# Designing a minibinder for mycothiol acetyltransferase

The target is a bacterial mycothiol acetyltransferase.

Target sequence: MDIQIRCGQKADLQAIKSLTIACFEGVSLEQDVERSLGVLNGRDWRWRKMRHIDDDVAAHAEGLFVAVCDTTLVGYVSTRIDAEAGKGRIVNLAVDPQHQGAGLGRRLIEFALDYFRAAGLSYAVIETMAQNPIGQHLYPACGFQEVARQVHYAQRLD

Starting binder: MKLTKEEIKEAREIVEKIKSGEIPKEKALKILEALEKLKKYNQKALIFHVVIRKAMVERGYLKKKQ

Every structure and every effect on binding described here comes from computation, not from experiment.

## The binder's first and third helices

The first design puts proline in place of Arg12 and arginine in place of Lys54. Arg12, in helix 1, hydrogen-bonds to the target's backbone at Arg117 and Leu121, while Lys54, in helix 3, grazes the target's His60 and Ile81. Predicted affinity is lower, so the starting binder remains the baseline. Proline cannot donate those bonds and may distort the helix, which could explain why binder Leu3 and Ile8 also lose contacts.

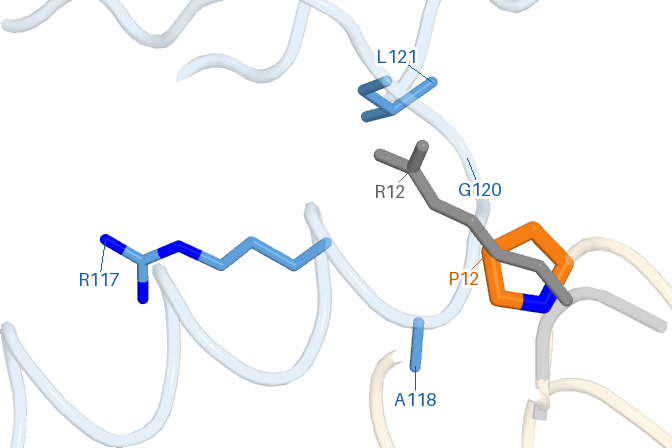
Proline in place of Arg12 near target Arg117 and Leu121, with the old side chain gray, the new one orange and target residues blue. The close-ups each come from a single predicted structure, whose polar contacts are dashed; some don't hold up in repeat predictions, and the text doesn't count them.

Next, phenylalanine goes in place of both Lys40, a helix 2 residue brushing target Gln4, and Ile47, which lies against target Phe111 and Asp114 from helix 3. The design ranks far lower and has no reliable docked structure. A ring may not fit at 47, but either swap could be responsible.

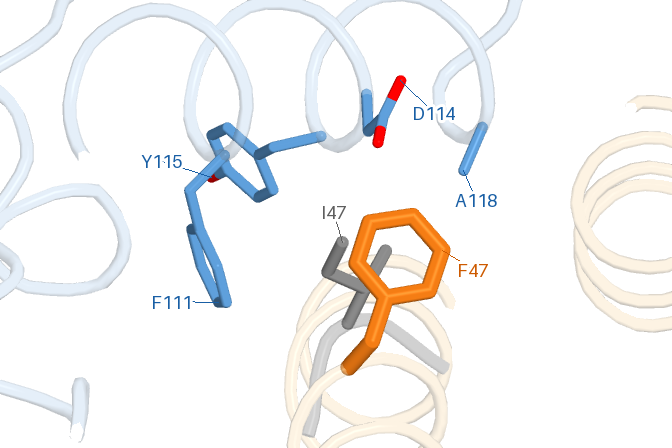
Phenylalanine in place of Ile47, with target Phe111, Asp114, Tyr115 and Ala118.

With histidine in place of Arg12 and leucine in place of Ile47, the same two backbone bonds and the packing on target Phe111 are in play. Computed binding drops sharply. His12 touches target Gly120 but makes neither bond, whereas Leu47 keeps the old contacts and adds target Tyr115. The lost bonds are the visible cost, though leucine's different branching may matter too.

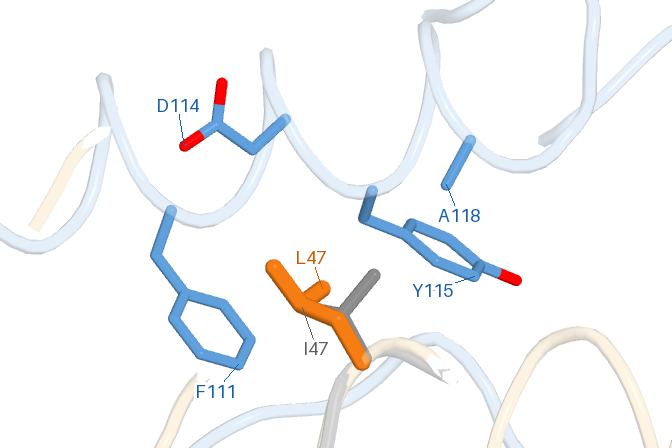
Leucine in place of Ile47, with target Phe111, Asp114 and Tyr115.

Aspartate in place of Leu46 alters a helix 3 residue nestled against target Ile5, Arg6 and Phe111, and comes with arginine in place of the loosely placed Lys54. The pair is expected to hurt. Arg54 forms a salt bridge with target Glu62, but Asp46 touches only target Cys7. Putting a charge on this largely hydrophobic patch probably costs more than the bridge returns.

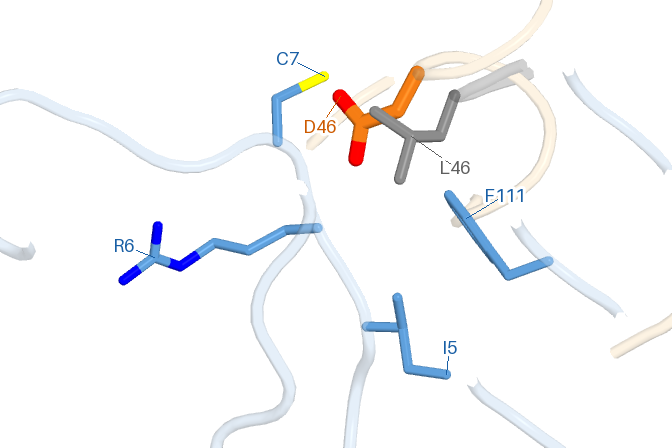
Aspartate in place of Leu46, with target Ile5, Arg6, Cys7 and Phe111.

Arginine in place of Lys54 now accompanies isoleucine in place of Val15, a helix 1 residue just reaching target Ala118. Predicted affinity is higher, and both swaps enter the baseline. Arg54 pairs with target Glu62 and rests on Ile81, while Ile15 lightly touches the target's Ala118 and Ala119. The salt bridge is a plausible reason, although neither swap is tested alone.

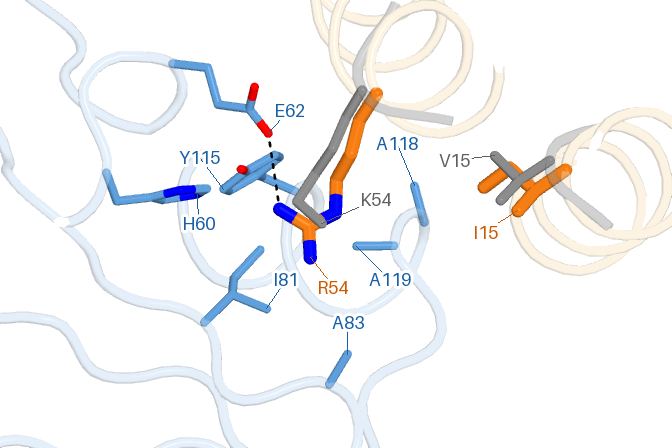
Arginine in place of Lys54 and isoleucine in place of Val15, with target residues including Glu62, Ile81, Ala118 and Ala119.

## Around the target's Phe111, Tyr115 and Arg117

Two helix 3 positions turn aromatic, with phenylalanine in place of Leu46, on the target's Ile5 and Phe111 patch, and tyrosine in place of Val50, which meets target Phe65 and Tyr115. The design ranks far lower. No dependable pose emerges, perhaps because the rings are too bulky for the helix to seat.

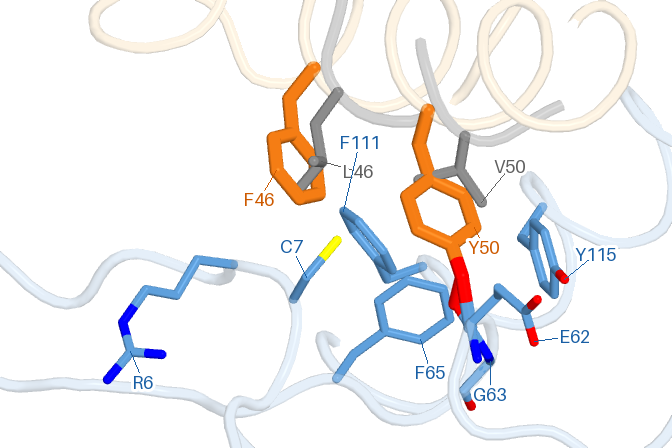
Tyrosine in place of Val50 and phenylalanine in place of Leu46, with target residues including Phe65, Phe111 and Tyr115.

Tryptophan in place of Arg12, the binder's link to the target backbone, is combined with aspartate in place of Gln66, which has no lasting contact. Computed binding is essentially unchanged, and the baseline stands. Trp12 keeps the bond to target Arg117 and covers Ala118 and Gly120, so extra packing may offset the lost Leu121 bond. Asp66 stays off the interface.

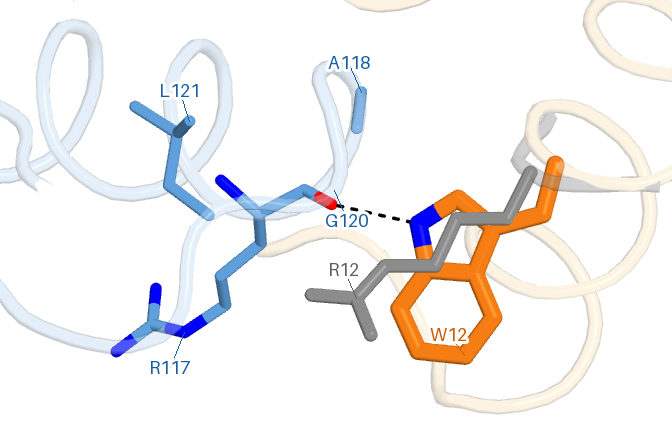
Tryptophan in place of Arg12, with target Arg117, Ala118, Gly120 and Leu121.

The following design has glutamine in place of the doubly hydrogen-bonded Arg12, and isoleucine in place of Val50 beside target Phe65 and Tyr115. Predicted affinity is lower. Gln12 retains the bond to target Arg117, but loses Leu121 without gaining tryptophan's packing. Ile50 reaches target Cys7 as well and may crowd its site, so either swap could contribute.

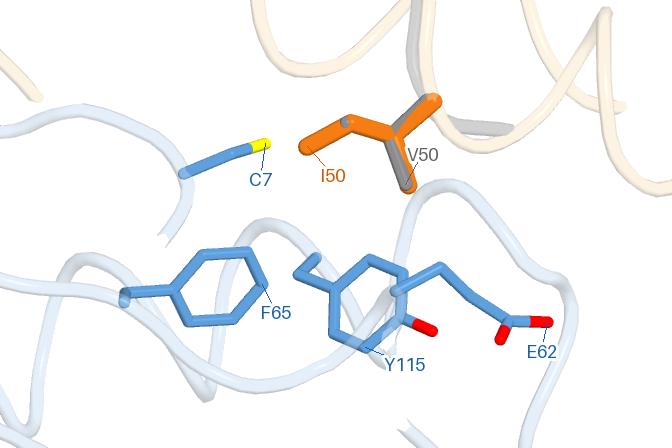
Isoleucine in place of Val50, with target Cys7, Glu62, Phe65 and Tyr115.

Proline goes in place of Lys2, a loop residue skimming target Glu110 and Asp114, and threonine in place of Val51, which sits on target Tyr115, Ala118 and Ala119. The ranking holds level and neither swap is kept. Pro2 still skims Asp114, and Thr51 preserves all of valine's contacts, probably because their shapes are so alike.

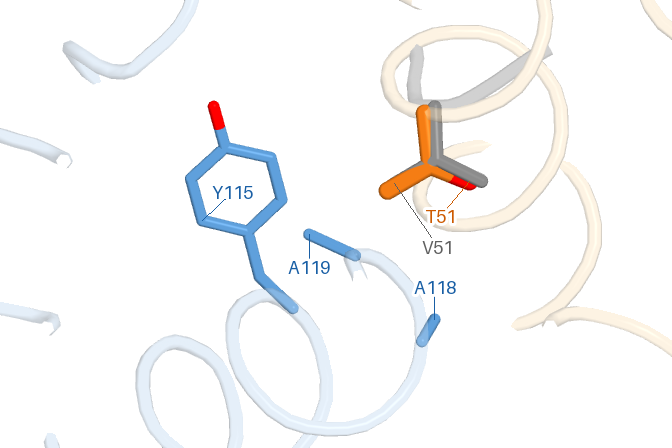
Threonine in place of Val51, with target Tyr115, Ala118 and Ala119.

Then comes methionine in place of that same Val51, with glutamate in place of Gln43, which touches target Ile5 and Phe111 and hydrogen-bonds to Arg107. Computed binding goes down, even though Glu43 makes a salt bridge with Arg107 and Met51 keeps valine's partners. Binder Arg12 shifts its bonds to the backbone of target Ala118 and Ala119, and binder Ala11 loses contact. The longer methionine may be displacing helix 1.

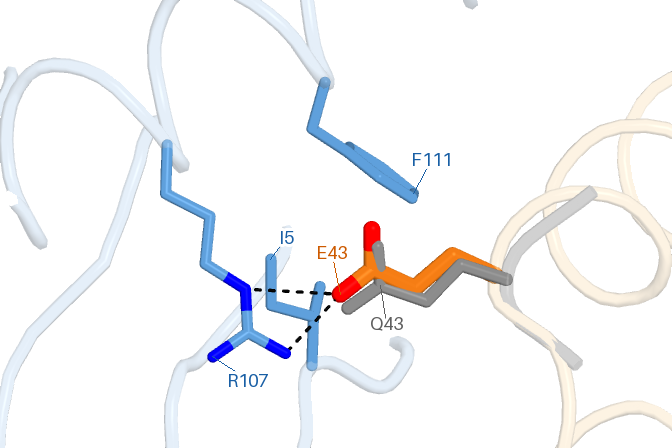
Glutamate in place of Gln43, with target Ile5, Arg107 and Phe111.

Methionine in place of Leu3, whose backbone bonds to target Asp114, is paired with threonine in place of Val50, next to target Phe65 and Tyr115. Predicted affinity is about the same, leaving the baseline as it is. Met3 keeps the bond and adds target Ala118, while Thr50 holds Tyr115 but loses Phe65. Small gains and losses may cancel.

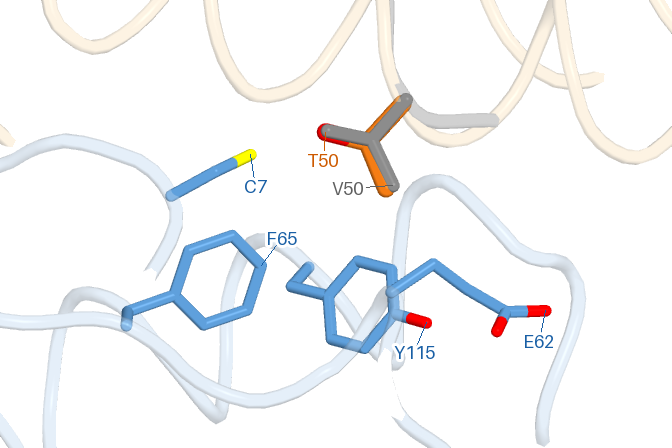
Threonine in place of Val50, with target Cys7, Glu62, Phe65 and Tyr115.

## The binder's loops and helices

At the start of helix 3, serine goes in place of Asn42, a loop residue with no stable contact, and asparagine in place of Gln43, the partner of target Ile5, Arg107 and Phe111. This is expected to help, and both swaps join the baseline. Asn43 touches only Phe111, Ser42 stays clear, and binder Ile47 gains target Tyr115. The contacts do not really explain the improvement, though serine often caps helices well.

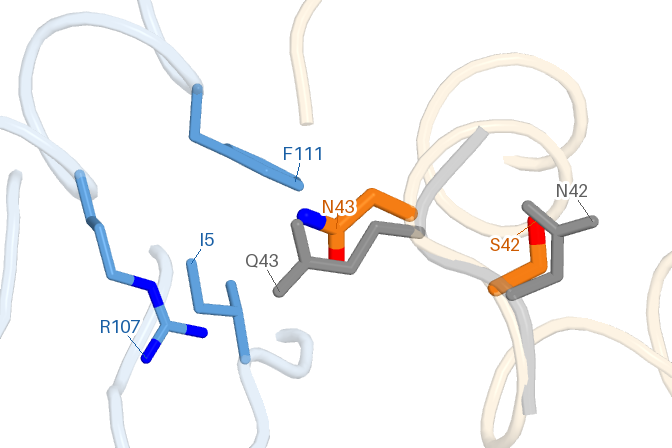
Asparagine in place of Gln43 and serine in place of Asn42, with target Ile5, Arg107 and Phe111.

Phenylalanine is tried in place of both Ile8, which leans on target Arg117 from helix 1, and Leu46, against target Ile5, Arg6 and Phe111. Predicted affinity is much lower, with no trustworthy pose. Both designs carrying Phe46 behave this way, suggesting a poor fit there, though each includes a second new ring.

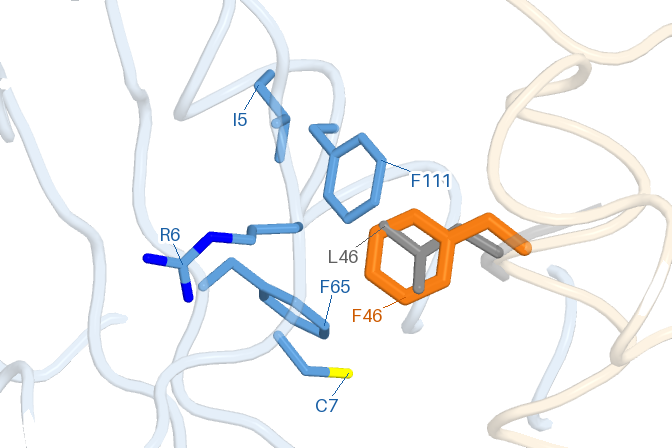
Phenylalanine in place of Leu46, with target Ile5, Arg6, Cys7, Phe65 and Phe111.

Near the N-terminus, arginine in place of Lys2, which only brushes target Glu110 and Asp114, comes with aspartate in place of Glu7, a helix 1 residue off the interface. Computed binding goes up, and the baseline takes both. Arg2 forms salt bridges with both acids, which likely outweighs the nearby positive charge of target Arg117. Binder Ile8 also gains target Ala118, while Asp7 makes no steady contact.

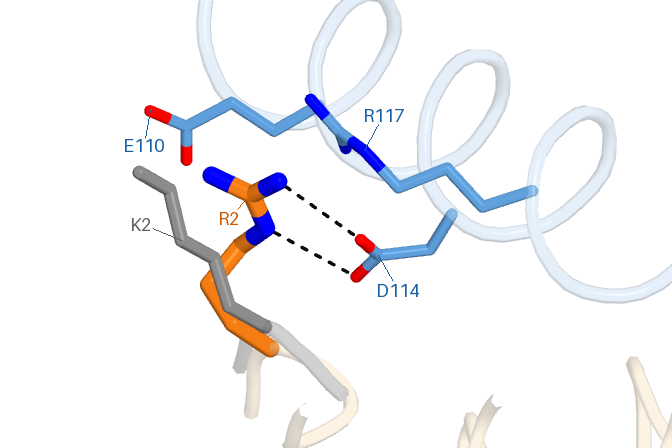
Arginine in place of Lys2, with target Glu110, Asp114 and Arg117.

Phenylalanine in place of Leu3, the backbone partner of target Asp114, accompanies valine in place of Ile15, which grazes target Ala118 and Ala119. The design ranks far lower. Phe3 touches Asp114 and Ala118 but loses the hydrogen bond, and binder Arg2 loses its bridge to target Glu110. The ring probably unsettles the loop, though Val15's shorter reach may contribute.

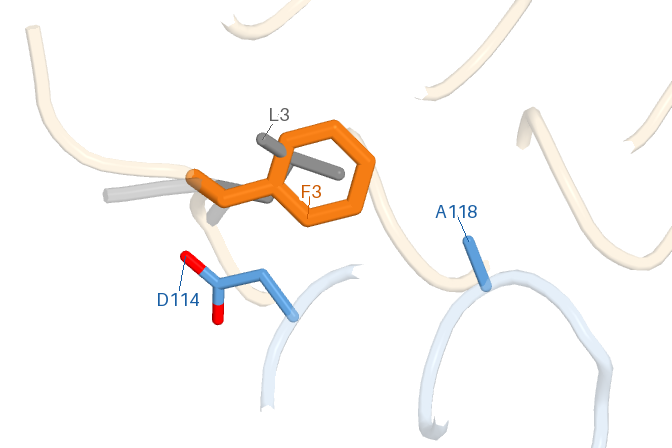
Phenylalanine in place of Leu3, with target Asp114 and Ala118.

## The face of helix 3

Tryptophan goes in place of Leu46, on the target's Ile5 and Phe111 patch, and glutamine in place of Arg54, the partner of target Glu62. Computed binding falls steeply. Trp46 leaves the patch for target Cys7 and the Glu62 backbone, neutral Gln54 cannot form the salt bridge, and binder Leu3 loses its bond to target Asp114. The large ring seems to shift the whole binder.

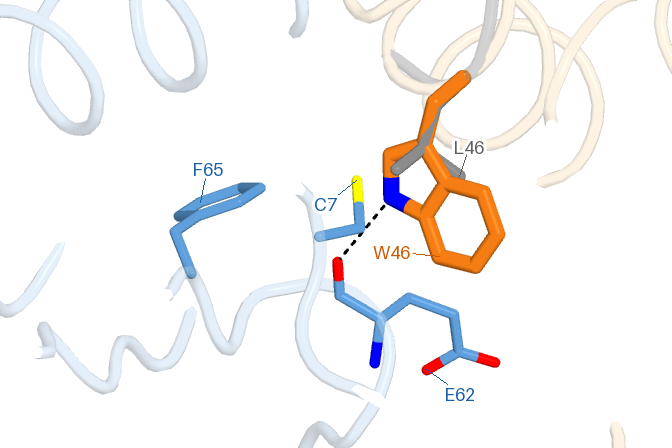
Tryptophan in place of Leu46, with the old binder laid onto the new pose, beside target Cys7, Glu62 and Phe65.

Valine in place of Ile47 and alanine in place of Val50 trim two side chains that together cover target Glu62, Phe65, Phe111, Asp114 and Tyr115. Predicted affinity is lower. Val47 keeps only Phe111, Ala50 loses Glu62, and binder Arg54's salt bridge disappears. The smaller residues probably leave the interface underfilled.

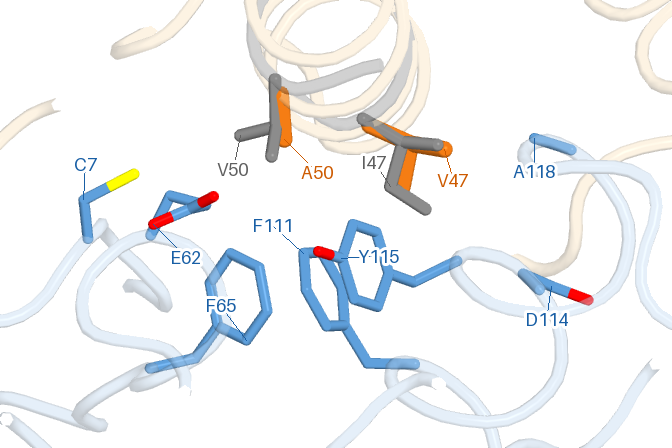
Valine in place of Ile47 and alanine in place of Val50, with target residues including Phe65, Phe111 and Tyr115.

## What the target wants

The best design carries Arg2, Asp7, Ile15, Ser42, Asn43 and Arg54. It ranks far higher than the starting binder, and its interface is predicted with confidence.

Best binder: MRLTKEDIKEAREIIEKIKSGEIPKEKALKILEALEKLKKYSNKALIFHVVIRRAMVERGYLKKKQ

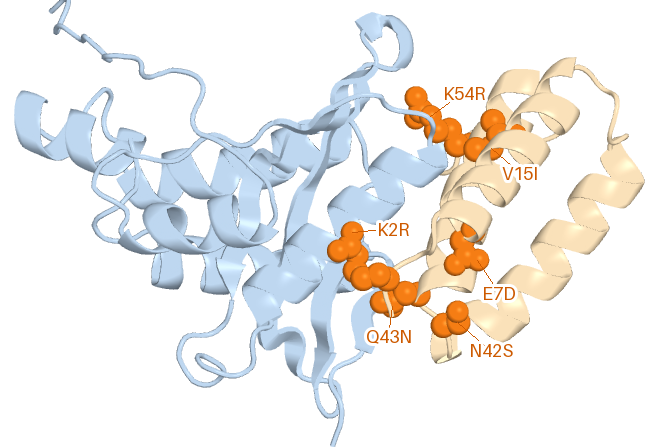
The whole final complex, with the target pale blue, the binder pale orange and side chains that differ from the start as orange spheres.

The predictions favor a snug aliphatic core of binder Leu46, Ile47, Val50 and Val51, set against the target's Ile5, Phe65, Phe111, Tyr115 and Ala118. Threonine appears tolerable at 50 or 51. Around this core they favor binder Arg2 facing target Glu110 and Asp114, and binder Arg54 facing target Glu62. Binder position 3 suits leucine or methionine, preserving the backbone bond to Asp114. Position 12 suits arginine, or tryptophan, bonded to the target backbone at Arg117, and the Ser42 and Asn43 pair is preferred where helix 3 begins.

The predictions argue against aromatic rings in the core or at binder position 3, a charge at 46, longer side chains at 50 or 51, and shrinking 47 and 50 together. Because every swap is made alongside another, these preferences for individual positions remain inferences.